Designing a minibinder against a Mucilaginibacter zinc finger protein

The target is a CHC2-type zinc finger domain-containing protein from Mucilaginibacter, possibly represented here by a single domain: MNFDENDVAKYAQLDLVNIISRYVLLQPSRKALKGKCPFHKDDTTSLMVSPEKNTFKCFGCGAEGGAVEFLMGIDGKSRNEVISQLAQQTFGVTKKVVA

The starting design is a helical minibinder of 84 residues: SSKEEREDVIEMLEAFVEDKAEEVVKKKKKEAKSMSEKDFFEDVFEDIQRNHPKFKEVLEEYAPDEDSELVKRILKIIKKYFKR

The target site spans strands and loops, with hydrophobic Met48 and Phe59, basic Arg30, Lys34, Lys53 and Lys57, and a polar stretch from Thr44 to Ser46. All structures and outcomes here are computed, and none is confirmed by experiment. Each variant mutates the current lead, meaning the best binder so far, initially the starting design.

The variant combining Asp8 to Asn, Leu13 to Phe, Ala15 to Lys and Asp19 to Arg is predicted to be strongly affinity-lowering. Originally, binder Ala15 rests against target Arg30, and binder Asp19 forms a salt bridge with target Lys34. Positive charges there may repel this basic patch, but the variant cannot be placed reliably, so its contacts are unknown.

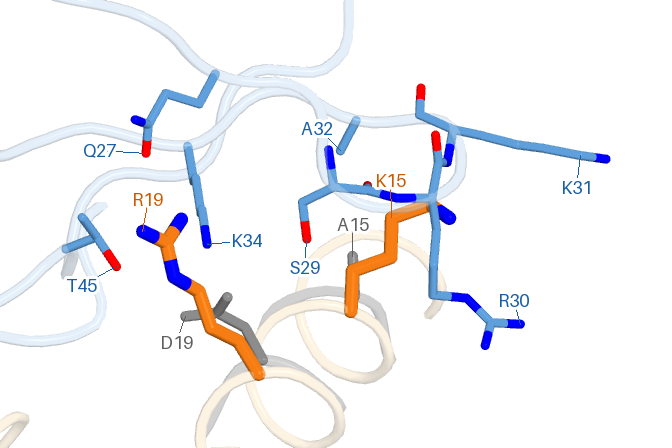
Asp19 to Arg and Ala15 to Lys on the earlier pose, with old side chains gray, new ones orange and target residues, including Arg30 and Lys34, blue. Dashes in these pictures mark polar contacts in a single prediction; a bond that most other predictions lack is treated as absent in the text.

The form with Glu4 to Gln, Leu13 to Arg and Glu18 to Ile is predicted to perform worse than the current lead. Binder Ile18 still touches target Arg30 but cannot keep the salt bridge, and binder Arg13 sets a charge against target Phe59. Either could be costly, whereas position 4 has little contact to lose.

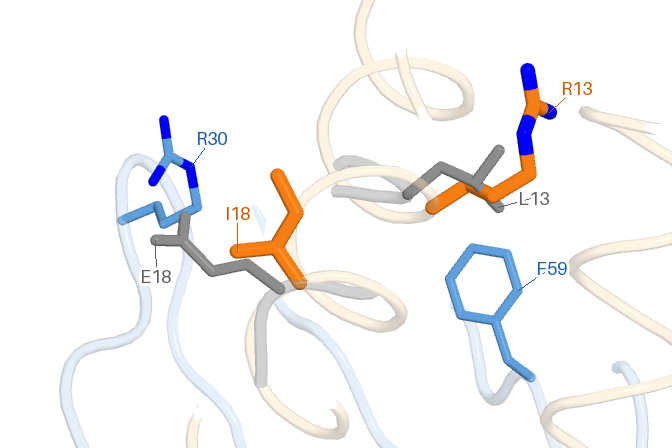
Glu18 to Ile and Leu13 to Arg beside target Arg30 and Phe59.

Together, Val9 to Pro, Met12 to Gln, Glu14 to Met and Pro53 to Asp make for a far worse predicted binder. No dependable complex emerges. Proline may disrupt the binder's first helix, and glutamine puts a polar group where methionine lay against target Met48, Val49 and Phe56.

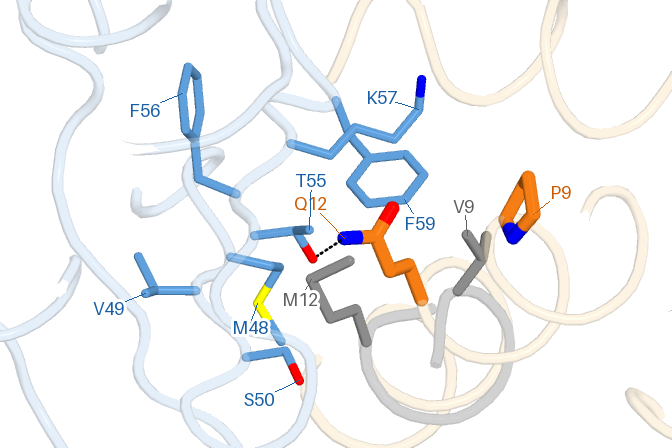
Met12 to Gln and Val9 to Pro with target Met48, Phe56 and Lys57.

With Ala15 to Asp, modelled binding rises. Binder position 15 stays against target Arg30 but gives up its contacts with target Ser29, while binder Asp8 gains a salt bridge to target Lys53. An acid plausibly suits this basic loop, although the new aspartate forms no salt bridge itself. This variant becomes the current lead.

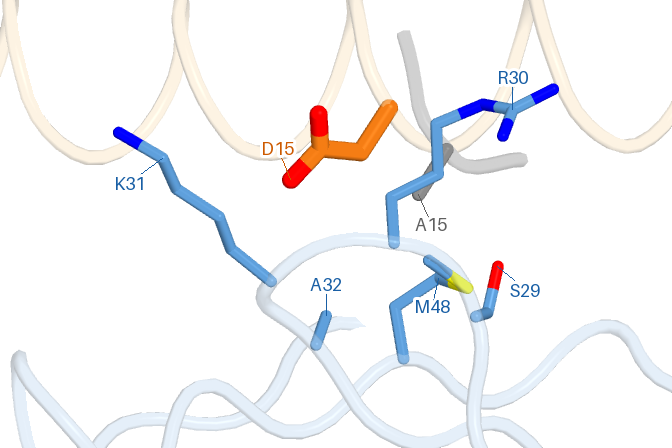
Ala15 to Asp beside target Ser29, Arg30 and Lys31.

According to the model, combining Val9 to Ala, Leu13 to Gln and Glu18 to Gln likely diminishes binding greatly. The short alanine no longer reaches target Lys57, binder Gln13 offers target Phe59 a polar partner, and binder Gln18 loses the salt bridge to target Arg30. These costs may add up.

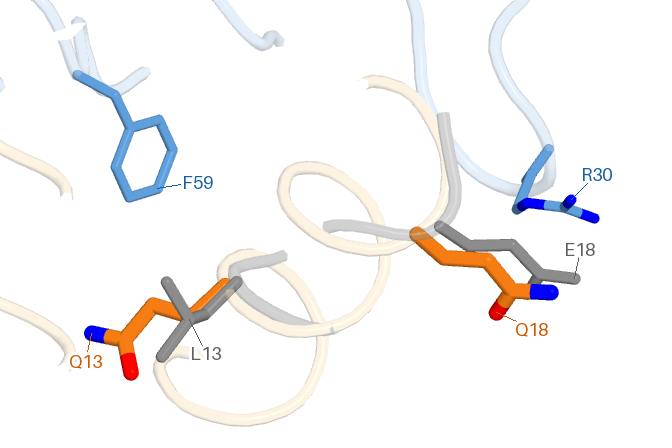
Glu18 to Gln and Leu13 to Gln beside target Arg30 and Phe59.

Compared with the current lead, the binder carrying Met12 to Phe, Lys20 to Leu and Glu22 to Tyr shows a loss of predicted affinity. The pose shifts, perhaps to accommodate the ring at position 12. Binder position 20 loses its hydrogen bonds to target Thr45, and position 22 its salt bridge to target Arg30.

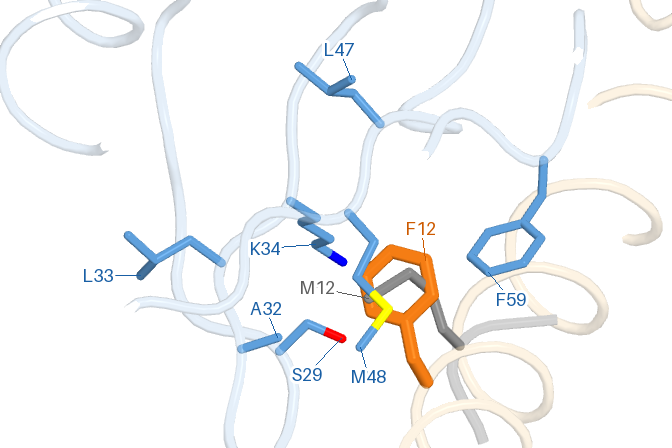
Met12 to Phe near target Lys34, Met48 and Phe59, with the old binder laid onto the new pose.

Variant Asp19 to Ser is predicted to be affinity-lowering. The aspartate hydrogen-bonds to target Ser29 and pairs with the charge of target Lys34, whereas serine only hydrogen-bonds to that lysine. This lone mutation suggests that a neutral polar group cannot stand in for the acid.

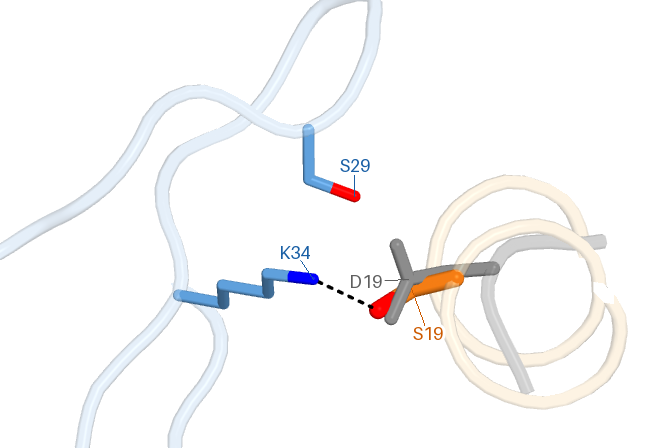
Asp19 to Ser beside target Ser29 and Lys34.

The form with Val9 to Phe, Glu11 to Asp, Leu13 to Val and Glu18 to Gln is expected to perform worse than the current lead. Binder positions 9 and 13 keep their packing partners. The cost may lie in lost salt bridges, from position 11 to target Lys31 and Lys53 and from position 18 to target Arg30.

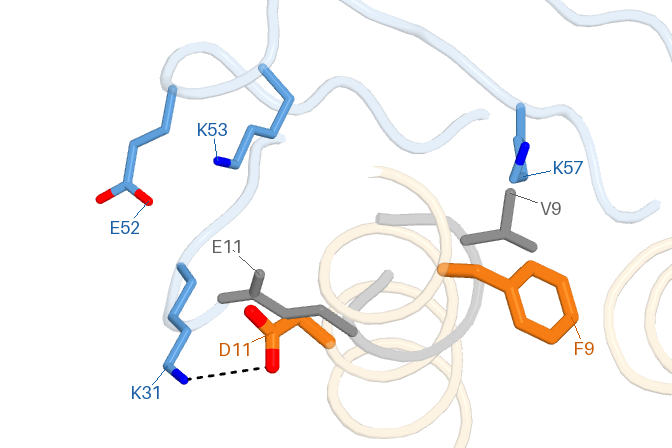
Glu11 to Asp and Val9 to Phe with target Lys31, Glu52, Lys53 and Lys57.

Together, Asp8 to Val, Met12 to Leu and Phe55 to Thr make for a better predicted binder. Valine trades a salt bridge for packing against target Lys53 and Thr55, and leucine lies against target Met48, Ser50 and Phe59. Binder position 55 loses its backbone hydrogen bond to target Phe59, but binder Asp15 gains hydrogen bonds to target Ser29 and the adjoining backbone. The first helix may sit better, though no single mutation can be credited. All three pass into the current lead.

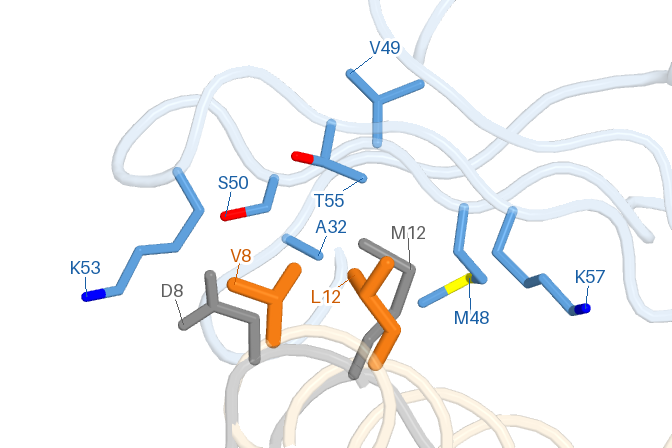
Met12 to Leu and Asp8 to Val with target Met48, Ser50, Lys53 and Thr55.

With Glu18 to Leu, modelled binding drops. Leucine still lies against target Arg30, but both this position and binder Asp19 lose their salt bridges to it. Packing alone seems insufficient beside this arginine.

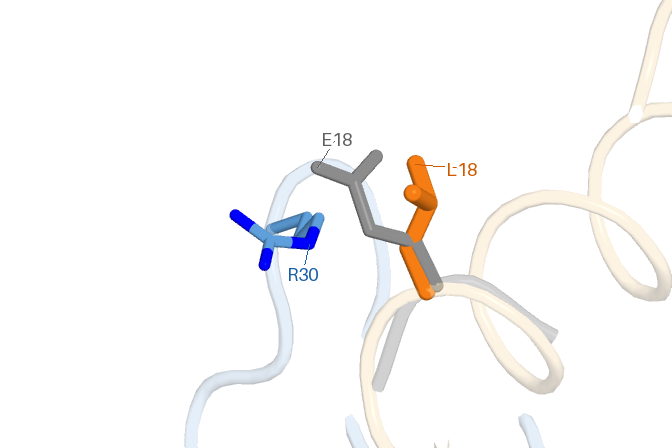
Glu18 to Leu beside target Arg30.

According to the model, combining Glu11 to Met, Phe16 to Gly and Lys54 to Arg likely weakens binding severely. The variant has no trustworthy placement. Glycine is a plausible cause, since it favors helices poorly and removes the ring that covered target Ser46, Met48 and Phe59.

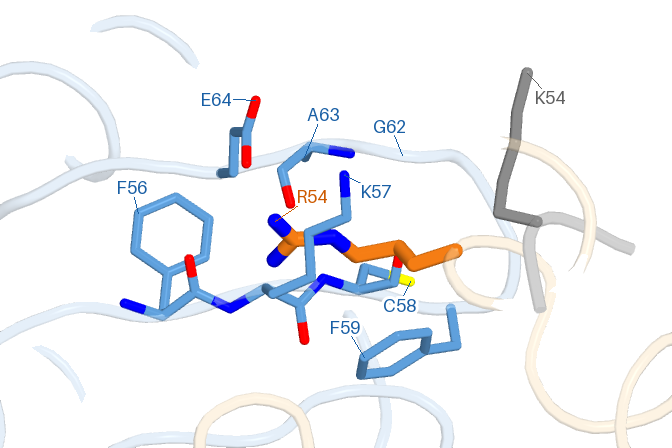
Lys54 to Arg on the earlier pose, near target Cys58, Phe59 and Gly62.

Compared with the current lead, the binder carrying Val9 to Glu, Glu18 to Leu and Lys20 to Gln shows a loss of computed affinity. Binder Glu9 gains a salt bridge to target Lys57, though it also sits near the like charge of target Glu64. The leucine repeats a mutation that is unfavorable alone, and the glutamine gives up the hydrogen bonds to target Thr45.

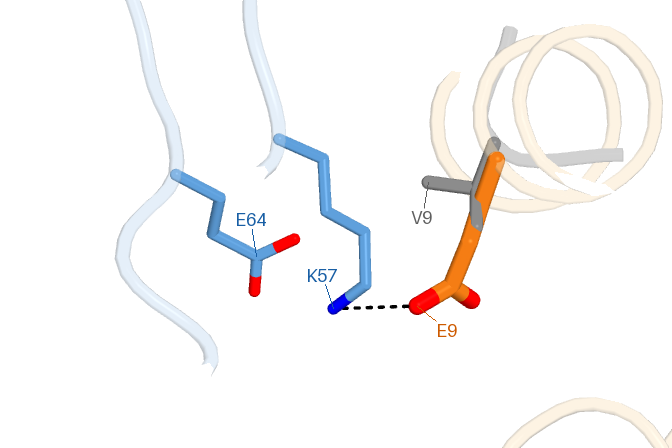
Val9 to Glu with target Lys57 and Glu64.

The variant combining Glu18 to Leu, Lys20 to Gln, Glu37 to Ala and His52 to Phe is predicted to be strongly affinity-lowering. Beyond the same losses at binder positions 18 and 20, phenylalanine lacks the histidine's hydrogen bond to target Ser46 and its contact with target Phe59. Binder Lys54 also loses its backbone bond to that target residue, which may deepen the drop. Position 37 makes no lasting contact.

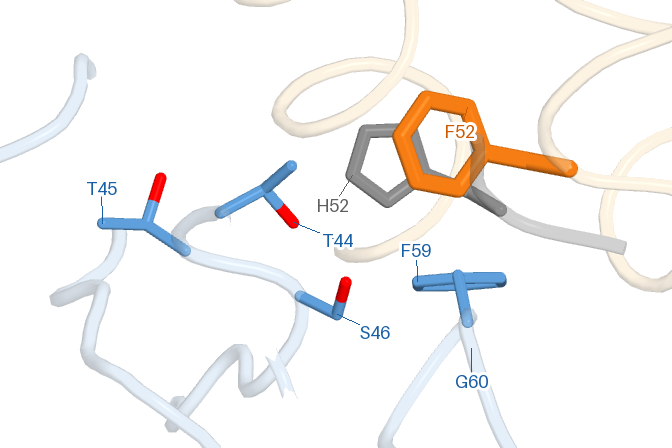
His52 to Phe with target Thr44, Ser46 and Phe59.

The form with Lys20 to Leu, Glu22 to Met and Glu23 to Asp is predicted to perform far worse than the current lead. These positions let go of target Thr45, Arg30 and Lys34, respectively. Aspartate keeps the charge at position 23 but is probably too short to reach its partner.

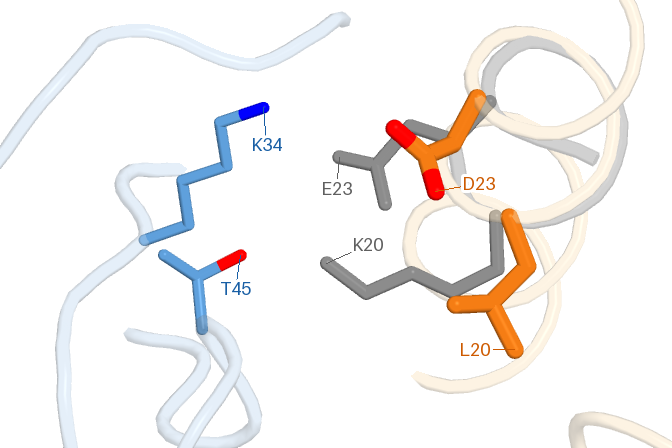
Lys20 to Leu and Glu23 to Asp with target Lys34 and Thr45.

Together, Glu22 to Lys, Pro53 to Lys and Lys54 to Arg make for a much worse predicted binder. Binder Arg54 retains the backbone bond to target Phe59, so the charge reversal at position 22 is a likelier cause. Target Arg30 loses its salt bridges to binder positions 19 and 22 and its hydrogen bond to binder Tyr81.

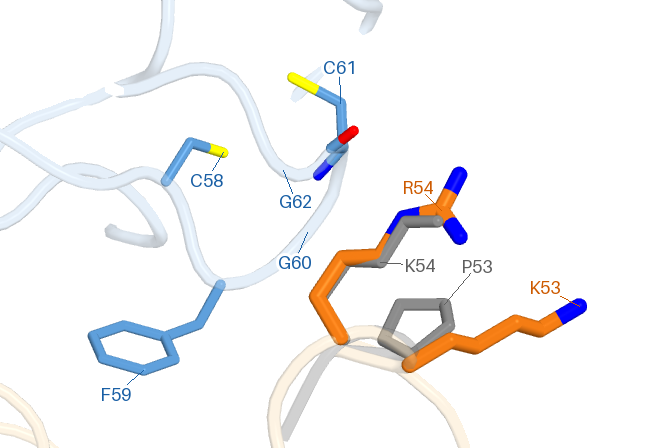
Lys54 to Arg and Pro53 to Lys along target Cys58 through Gly62.

With Val9 to Thr, Phe16 to Lys and Glu22 to Arg, modelled binding drops sharply. Threonine picks up contact with target Lys57, but binder Lys16 leaves target Phe59 and brings a charge against target Met48. Reversing the charge at position 22 again removes a salt bridge to target Arg30. Both losses probably contribute.

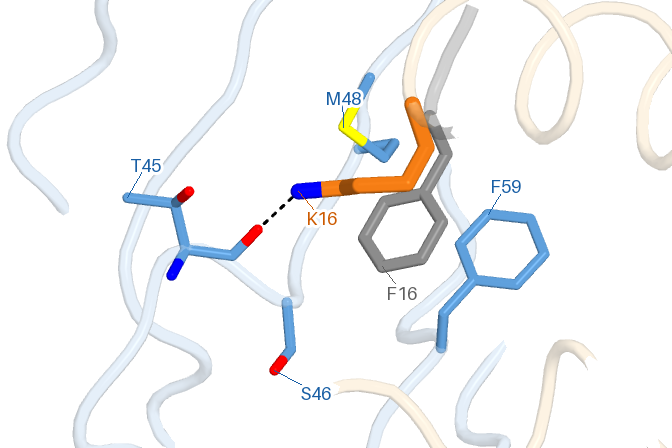
Phe16 to Lys with target Thr45, Ser46, Met48 and Phe59.

According to the model, combining Val9 to Glu, Asp43 to Phe, Asn51 to Glu and Arg84 to Gln likely enhances binding. Where valine only grazed the target, binder Glu9 bridges to target Lys57, this time with positions 18 and 20 intact. Binder Glu51 settles against target Thr44, while positions 43 and 84 make no persistent contact. The new contacts may explain the gain, though neither is tested alone. All four mutations are kept.

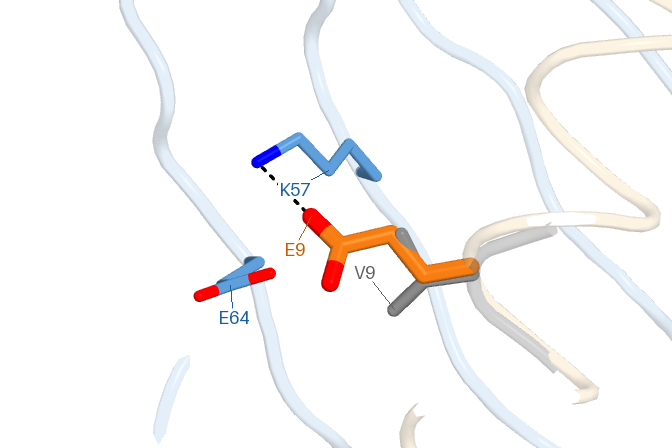
Val9 to Glu beside target Lys57 and Glu64.

This variant is the best overall, with a confidently modelled interface and far better predicted binding than the start. It carries Asp8 to Val, Val9 to Glu, Met12 to Leu, Ala15 to Asp, Asp43 to Phe, Asn51 to Glu, Phe55 to Thr and Arg84 to Gln: SSKEEREVEIELLEDFVEDKAEEVVKKKKKEAKSMSEKDFFEFVFEDIQREHPKTKEVLEEYAPDEDSELVKRILKIIKKYFKQ

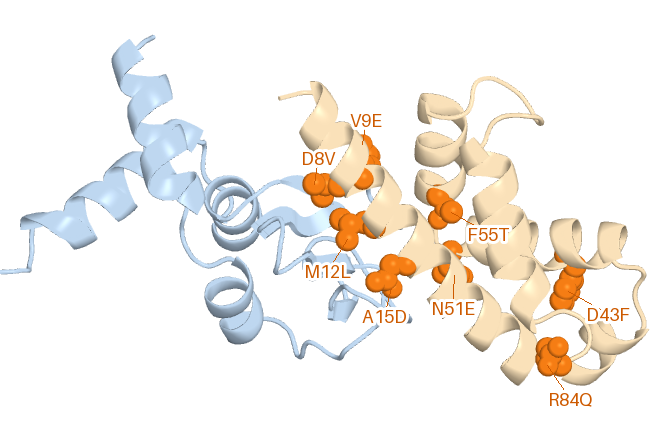
The final complex, with the target pale blue, the binder pale orange and side chains that differ from the start as orange spheres.

The predictions favor an acidic helix face toward target Arg30 and Lys34. Single mutations support binder Asp15, Glu18 and Asp19, while combined ones point to Glu22 and Glu23, and more tentatively to Glu9 opposite target Lys57. Around target Met48 and Phe59, they favor hydrophobic side chains, supplied by binder Leu12, Leu13 and Phe16. Hydrogen bonds complete the interface, from binder Lys20 to target Thr45, from binder His52 to target Ser46, and between the backbones of binder Lys54 and target Phe59.

The predictions disfavor neutralizing or reversing the acids that face the basic patch. On the weaker evidence of combined mutations, they also argue against shortening binder Glu23, placing polar groups on the hydrophobic patch, removing the hydrogen-bonding side chains at positions 20 and 52, and putting proline or glycine in the first helix.